The target is a HIT domain-containing protein from Pseudomonadota.

Target sequence: MPPYSNFEEETSTSACLFCAIANRKAPAHIVYEDHDFLAFLDINPIRPGHVQLIPCTHHAYFDDLSSDLAARMMQLGQRLARAMKAVHKVERVGFVFTGSDIAHVHAHLVPLIGHADITSTAYIEQKDLRFVNAPQASWDELIGQAELLKSTLAV

Starting minibinder sequence: MLTPEEEAKRQARIWARYYGFDPEEAWEDAVEALEALGLPKDEENLAAYIIYLAIGMYPEDYEVDEDDEEYEELLEAYRRYQRRRRRRR

This is the structural model for those sequences.
């Protein structure tokens, strides 16, 4: 008889947005998918072309990933970064794991233009700096970027 | 420690913010819809309401899940509710 023992764990992950996206129950502008991973455009991008890369299975923290899954995630990140550099004509792509509001492992891949794009405000000399939420990308922009990235990844 | 309803509200606000909706307005709209439909304010019903709103903004990014009839019926119930509400205005 299986126990009812996972109730607390299921409650903490039952409404995970990124699980819903991975299971196609929530909309996203998908640019890559396979059995283990999904990549989609951030609709509030730090820079045009900002991608989120997630494992399809729910893991709350990066250090919860198996070594094999983490290694394959990093290899896919390299492939995405090359495509993003080609599409967005940037010298560099930032690759950052966060975990603030959504406790599902996600890597941000961000085409970098400025030094402050993913740098702590503690190291910025402008004292009156004010942070605002990134603006939502337009529908047409997201569609166009997804198509370009998809075609680049296919090569 | 949050009650189940408080946790459901917290999650609904995260989902709403992700899709660019005002979290308080989305919560209020969801509660109104759930009450009108006689549905409990749990994580599943609230999450589905936010997804209903997101589908309205990103319709081509959603594929009907033919294997989850309850989920699709819930989304349709929200669609019918909102159509009735808008016709009366």
């Amino acid at each position: 008889m299986p126990p009812y023992s996972n109730f607390e764990e299921e409650t903490s992950t039952s409404a995970c947005l990124f699980c819903a996206i991975a299971n196609r129950k929530a909309p996203a502008h998908i640019v890559y998918e396979d059995h283990d991973f999904l990549a989609f455009l951030d609709i509030n991008p730090i820079r045009p072309g900002h991608v989120q890369l997630i494992p399809c299975t729910h893991h709350a923290y990066f250090d919860d990933l198996s070594s094999d899954l983490a290694a394959r995630m990093m290899q896919l990140g390299q492939r995405l970064a090359r495509a993003m550099k080609a599409v967005h004509k940037v010298e560099r792509v930032g690759f950052v794991f966060t975990g603030s509001d959504i406790a599902h492992v996600h890597a941000h891949l961000v085409p970098l233009i400025g030094h402050a794009d993913i740098t702590s405000t503690a190291y910025i000399e402008q004292k009156d700096l004010r942070f605002v939420n990134a603006p939502q990308a337009s529908w047409d922009e997201l569609i166009g970027q997804a198509e370009l990235l998809k075609s680049t990844l296919a090569v | 420690m949050l009650t189940p309803e408080e946790e459901a509200k917290r999650q609904a606000r995260i989902w709403a913010r992700y899709y660019g909706f005002d979290p308080e307005e989305a919560w209020e709209d969801a509660v109104e819809a759930l009450e009108a439909l006689g549905l409990p304010k749990d994580e599943e019903n609230l999450a589905a309401y936010i997804i209903y709103l997101a589908i309205g903004m990103y319709p081509e990014d959603y594929e009907v899940d033919e294997d989850d009839e309850e989920y699709e019926e819930l989304l349709e119930a929200y669609r019918r509710y909102q159509r009735r509400r808008r016709r009366r205005r």

Every structure and binding outcome here is predicted by computation, and none is measured.

The glutamate 43 to methionine, tyrosine 58 to glutamine and proline 59 to glycine variant of this binder is predicted to bind about as well as the starting design. In binder helix 3, Met43 settles against target Ala15. Gln58 keeps target Trp139 and reaches Pro27, but gives up the tyrosine's Ile43 contact and hydrogen bond to Gln136. Gains and losses may cancel, and the start remains the running best.

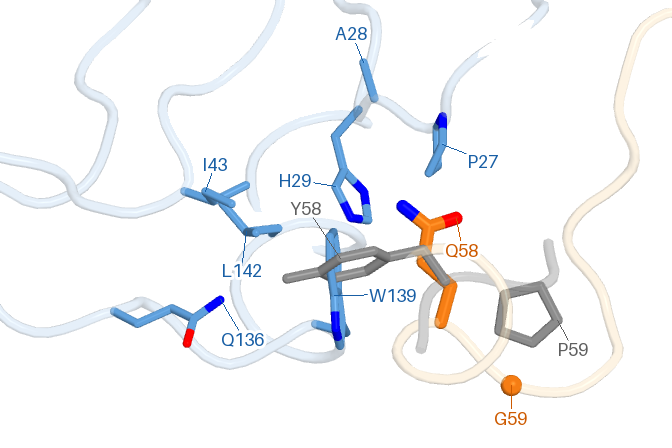
Tyrosine 58 to glutamine and proline 59 to glycine near target Pro27, Gln136 and Trp139, with old side chains gray, new ones orange and target residues blue. Here and below, any dashes link polar atoms that lie close in one sampled model; the text goes by what most predictions agree on, which may be fewer bonds.

Introduce tyrosine 58 to phenylalanine, proline 59 to glycine and valine 64 to isoleucine, and what you get is a predicted improvement in binding. Phe58, lacking the hydroxyl, lies against target Pro27, Ala28, His29 and Trp139. In the following loop, binder Tyr62 and Asp65 gain hydrogen bonds to the target backbone at Ala28 and Arg24, while Ile64 only grazes the target. Gly59 also appeared in the neutral variant, so it seems insufficient alone. All three substitutions carry forward.

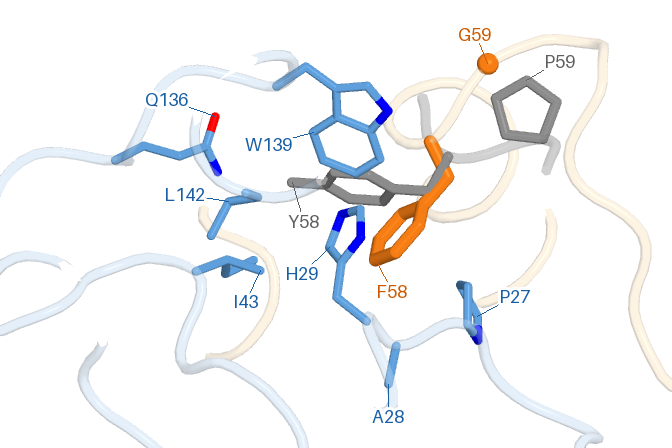
Tyrosine 58 to phenylalanine and proline 59 to glycine near target Pro27, Ala28, His29 and Trp139.

Following isoleucine 14 to phenylalanine, isoleucine 55 to valine and aspartate 68 to glutamate, the modelled complex shows impaired binding. Phe14 in helix 1 adds target Ile102, and Val55 still meets target Pro27, though binder Ile51 no longer does. Glu68 keeps the negative charge but loses the salt bridge to target Lys25, suggesting that side-chain length matters too. The running best stays.

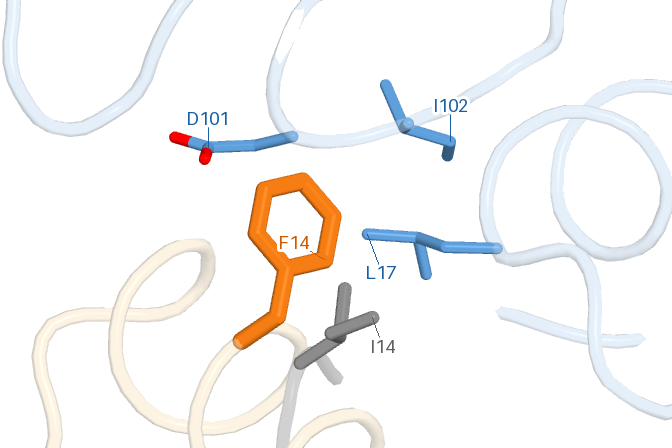
Isoleucine 14 to phenylalanine beside target Leu17, Asp101 and Ile102.

The glutamate 43 to phenylalanine, isoleucine 51 to methionine and methionine 57 to alanine variant is a weaker predicted binder than the running best. Phe43 gains a hold on target Ala15, but Met51 keeps only Ala26 of the target's Ala26–Pro27 pair. Binder Ile55 also leaves target Pro27, and binder Tyr71 stops resting against target Lys25. Looser coverage of this loop may explain the decline.

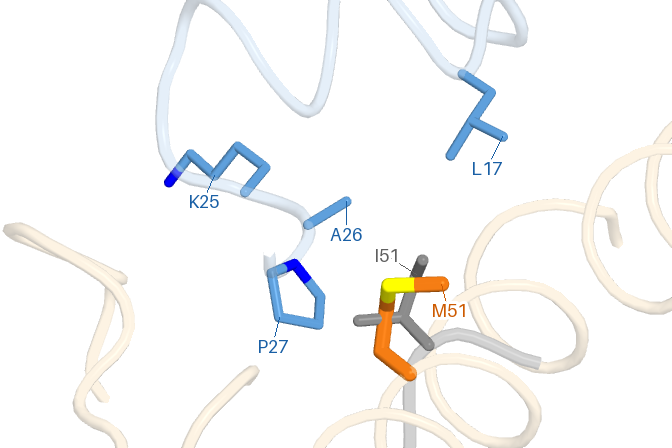
Isoleucine 51 to methionine beside target Ala26 and Pro27.

Introduce tyrosine 62 to leucine and tyrosine 71 to histidine, and the result is a steep predicted decline, with no reliable placement of the binder. In the running best, Tyr62 covers target Pro27 and hydrogen-bonds to the Ala28 backbone, while Tyr71 in helix 4 lies along target Lys25 and bonds to its backbone. Losing both anchors on one loop is a plausible cause.

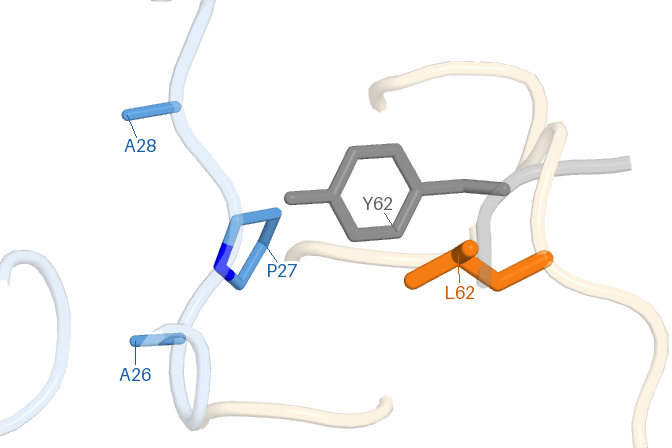
Tyrosine 62 to leucine beside target Ala26, Pro27 and Ala28.

Following tyrosine 18 to glutamine, alanine 54 to threonine and phenylalanine 58 to asparagine, predicted binding is severely impaired and the binding mode becomes uncertain. Tyr18 had covered target Leu17, Phe18 and Ile102, and both Ala54 and Phe58 had met target Pro27. Polar replacements probably suit these greasy surfaces poorly, though no single one can be blamed.

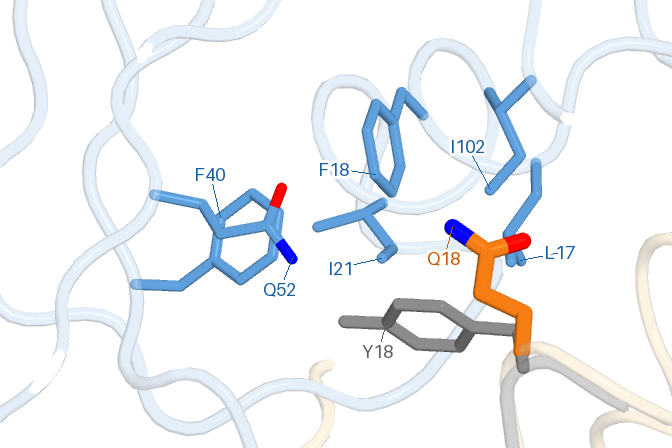
Tyrosine 18 to glutamine, laid onto the earlier design's pose, near target Leu17, Phe18 and Ile102.

The glutamine 11 to glutamate and isoleucine 51 to alanine variant is a stronger predicted binder than the running best. Glu11 sits more firmly against target Ala15. Ala51 keeps target Ala26 and lets go of Pro27, and binder Trp15 now reaches Ala26 as well. The smaller side chain may let the target loop nestle closer, although the two effects are not separated. This becomes the running best.

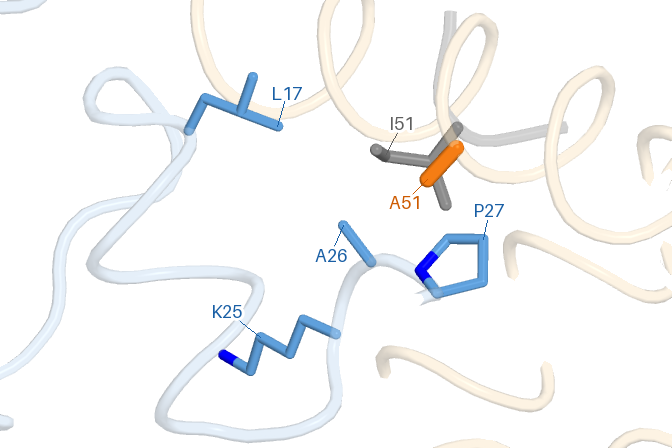
Isoleucine 51 to alanine beside target Leu17, Ala26 and Pro27.

Introduce aspartate 68 to glutamine and tyrosine 71 to histidine, and the prediction is a decline in binding. Both new residues still touch target Lys25, but neutral Gln68 cannot form the salt bridge, and the shorter His71 loses the backbone hydrogen bond. Mere contact with this lysine appears to be worth less than polar pairing.

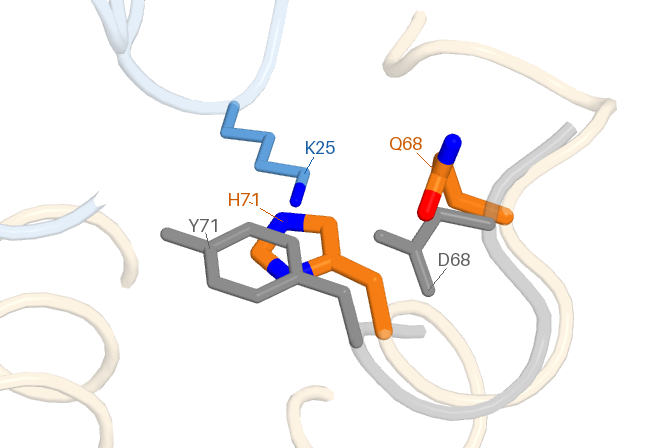
Aspartate 68 to glutamine and tyrosine 71 to histidine beside target Lys25.

Following glutamate 11 to leucine, tyrosine 18 to leucine and tyrosine 71 to glutamine, the complex shows greatly impaired predicted binding and no trustworthy arrangement. The rings that covered target Leu17 and Phe18 and held Lys25 are both gone. Leucine keeps position 18 hydrophobic but may lack the ring's breadth, though the accompanying changes leave that open.

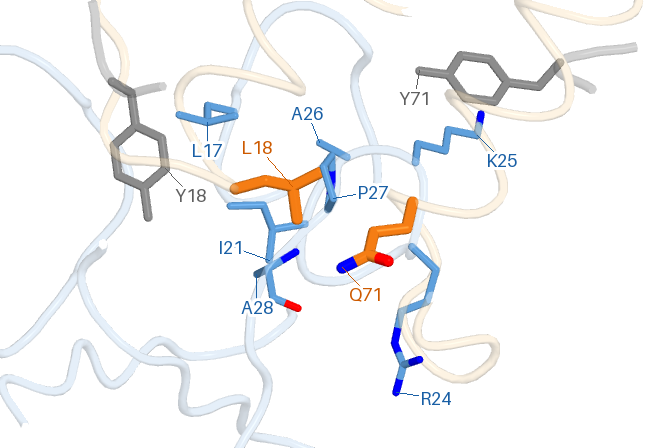
Tyrosine 18 to leucine and tyrosine 71 to glutamine, laid onto the earlier design's pose, near target Leu17, Ile21 and Lys25.

The arginine 17 to lysine and aspartate 68 to isoleucine variant is predicted to be a much weaker binder than the running best. Binder Arg17 in helix 1 had formed a salt bridge with target Asp101. Lysine keeps the charge but makes no lasting contact, perhaps for want of arginine's reach and forked tip. Ile68 touches target Lys25 without pairing with its charge, so both salt bridges disappear.

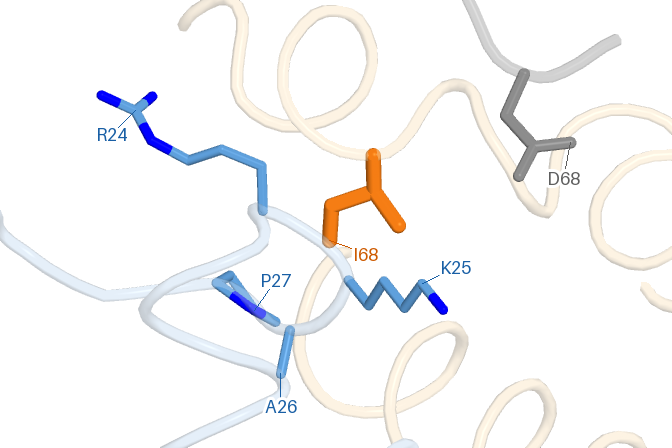
Aspartate 68 to isoleucine near target Arg24 and Lys25, with the old binder laid onto the new pose.

Introduce arginine 17 to isoleucine, aspartate 68 to lysine and tyrosine 71 to threonine, and you get a large predicted decline. None of the new residues stays in touch with the target. Ile17 offers target Asp101 no charge, Lys68 is likely to repel target Lys25, and Thr71 is probably too short to reach it.

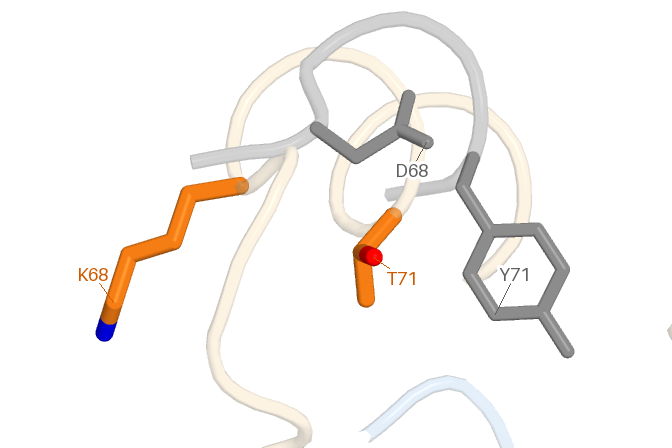
Tyrosine 71 to threonine and aspartate 68 to lysine, with the old binder laid onto the new pose and no target residue close enough to draw.

Following methionine 57 to glycine, isoleucine 64 to tyrosine and tyrosine 71 to phenylalanine, the computed complex shows impaired binding. Gly57 makes a backbone hydrogen bond to target Trp139 but has no side chain to lay against it. Tyr64 leaves target Lys25 and only brushes Arg24. Phe71 stays against Lys25 but, without a hydroxyl, cannot bond to its backbone. New contacts from binder Tyr62 to target Ala26 apparently do not compensate.

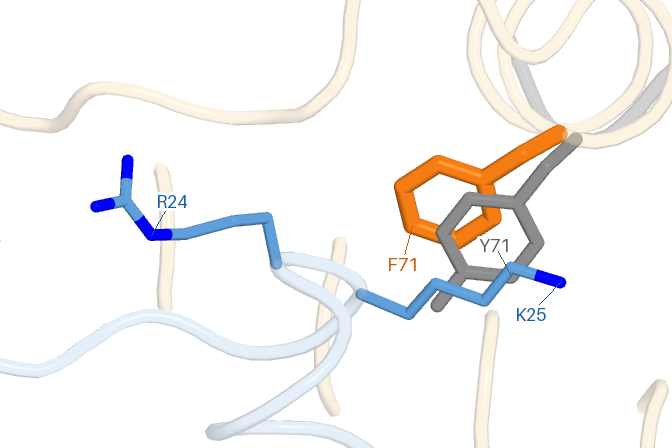
Tyrosine 71 to phenylalanine beside target Arg24 and Lys25.

The glutamate 11 to arginine and tyrosine 71 to methionine variant is a far weaker predicted binder than the running best. Arg11 only skims target Ala15, and Met71 retains just a faint contact with target Lys25. A flexible chain seems a poor stand-in for tyrosine's ring and hydroxyl, though the charge reversal at position 11 may also contribute.

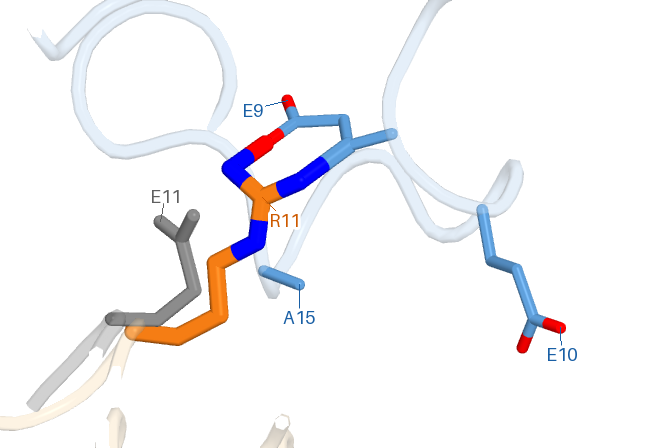
Glutamate 11 to arginine near target Glu9, Glu10 and Ala15.

Introduce alanine 51 to asparagine, phenylalanine 58 to isoleucine and tyrosine 71 to glutamate, and predicted binding drops sharply, leaving no dependable docked structure. Asn51 puts a larger, polar group where a methyl met target Ala26, and Ile58 removes the ring spanning target Pro27 to Trp139. Glu71 could in principle pair with target Lys25, but does not rescue this combination.

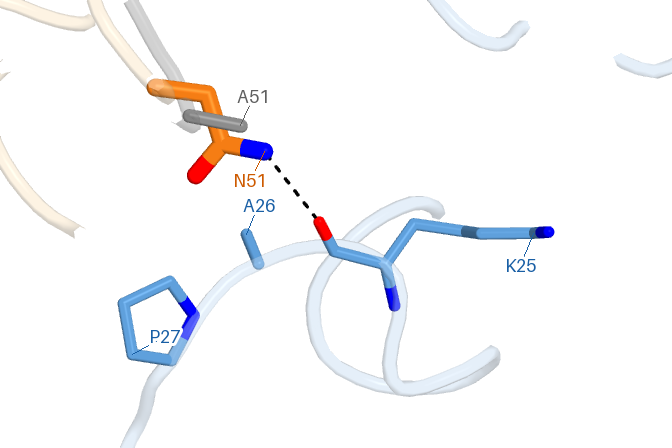
Alanine 51 to asparagine beside target Lys25, Ala26 and Pro27.

Following glutamate 11 to tyrosine, tryptophan 15 to valine and isoleucine 55 to aspartate, predicted binding is badly impaired and the binder's position is unresolved. Trp15 had hydrogen-bonded to the target's Ala15 backbone and covered Cys16, Leu17, Ala20 and Ala26, which valine is too small to match. Asp55 also brings a charge to where isoleucine met nonpolar target Pro27. Either could be costly.

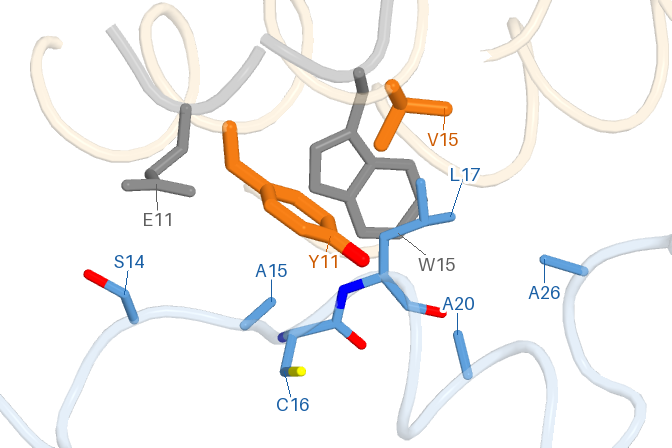
Tryptophan 15 to valine and glutamate 11 to tyrosine near target Ala15, Cys16, Leu17 and Ala20.

The tyrosine 18 to histidine, tyrosine 19 to histidine and glutamate 44 to glutamine variant is predicted to bind far more weakly than the running best, and cannot be placed with confidence. The tyrosines had shared target Leu17, with Tyr19 also hydrogen-bonding to the target's Pro27 backbone, while Glu44 met target Ser14. Histidine's smaller, more polar ring likely covers this patch poorly.

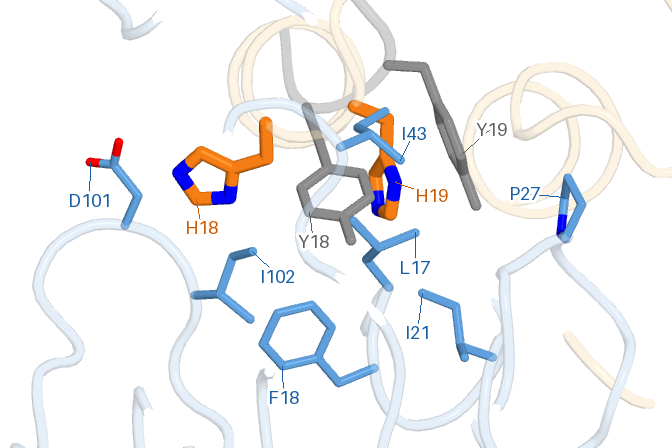
Tyrosines 18 and 19 to histidine, laid onto the earlier design's pose, near target Leu17, Phe18 and Pro27.

Introduce alanine 47 to leucine, glutamate 63 to aspartate and isoleucine 64 to methionine, and what you get is a predicted improvement in binding. Leu47 in helix 3 reaches target Ala15, where alanine only grazed Ser14. Met64 extends from target Lys25 across Ala26 and Pro27, while position 63 makes no lasting contact before or after. The added nonpolar coverage probably explains the gain, and all three are kept.

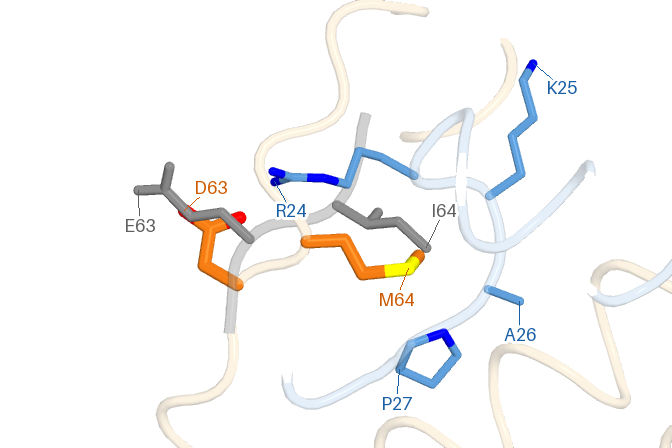
Isoleucine 64 to methionine and glutamate 63 to aspartate near target Arg24, Lys25, Ala26 and Pro27.

This variant is the overall best, with a confidently modelled interface and far better predicted binding than the start. It carries Glu11, Leu47, Ala51, Phe58, Gly59, Asp63 and Met64.

Final sequence: MLTPEEEAKREARIWARYYGFDPEEAWEDAVEALEALGLPKDEENLLAYIAYLAIGMFGEDYDMDEDDEEYEELLEAYRRYQRRRRRRR

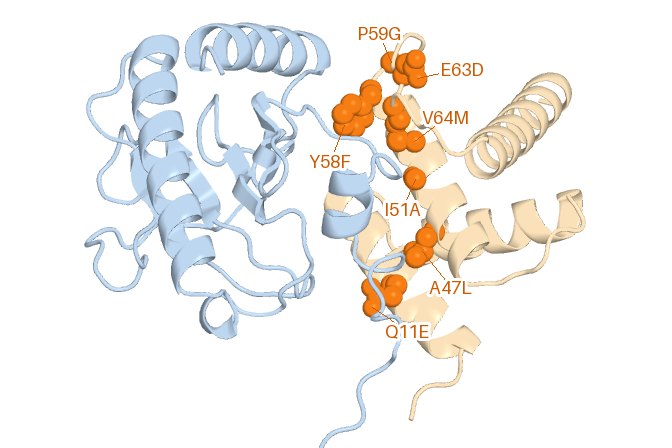
The final complex, with the target pale blue, the binder pale orange and side chains that differ from the start as orange spheres.

The predictions favor a binder that covers the target's Ala15–Ala20 stretch and Lys25–His29 loop with large rings and well-fitted nonpolar side chains. Binder Trp15, Tyr18 and Tyr19 surround target Leu17, and Phe58 spans the loop and target Trp139. Small Ala51 and Ala54, with hydrophobic Ile55 and Met64, fit around target Ala26 and Pro27, while Glu11 and Leu47 meet target Ala15.

They also favor precise polar partners: tyrosines at binder positions 19, 62 and 71 for the loop's backbone, Arg17 for target Asp101, and Asp68 for target Lys25. They disfavor shrinking the aromatic anchors, placing polar groups against Ala26 and Pro27, and disturbing either salt bridge, even with a like charge. Every variant that replaces Asp68 or Tyr71 fares worse, but substitutions always come in groups, so each position's share remains an inference.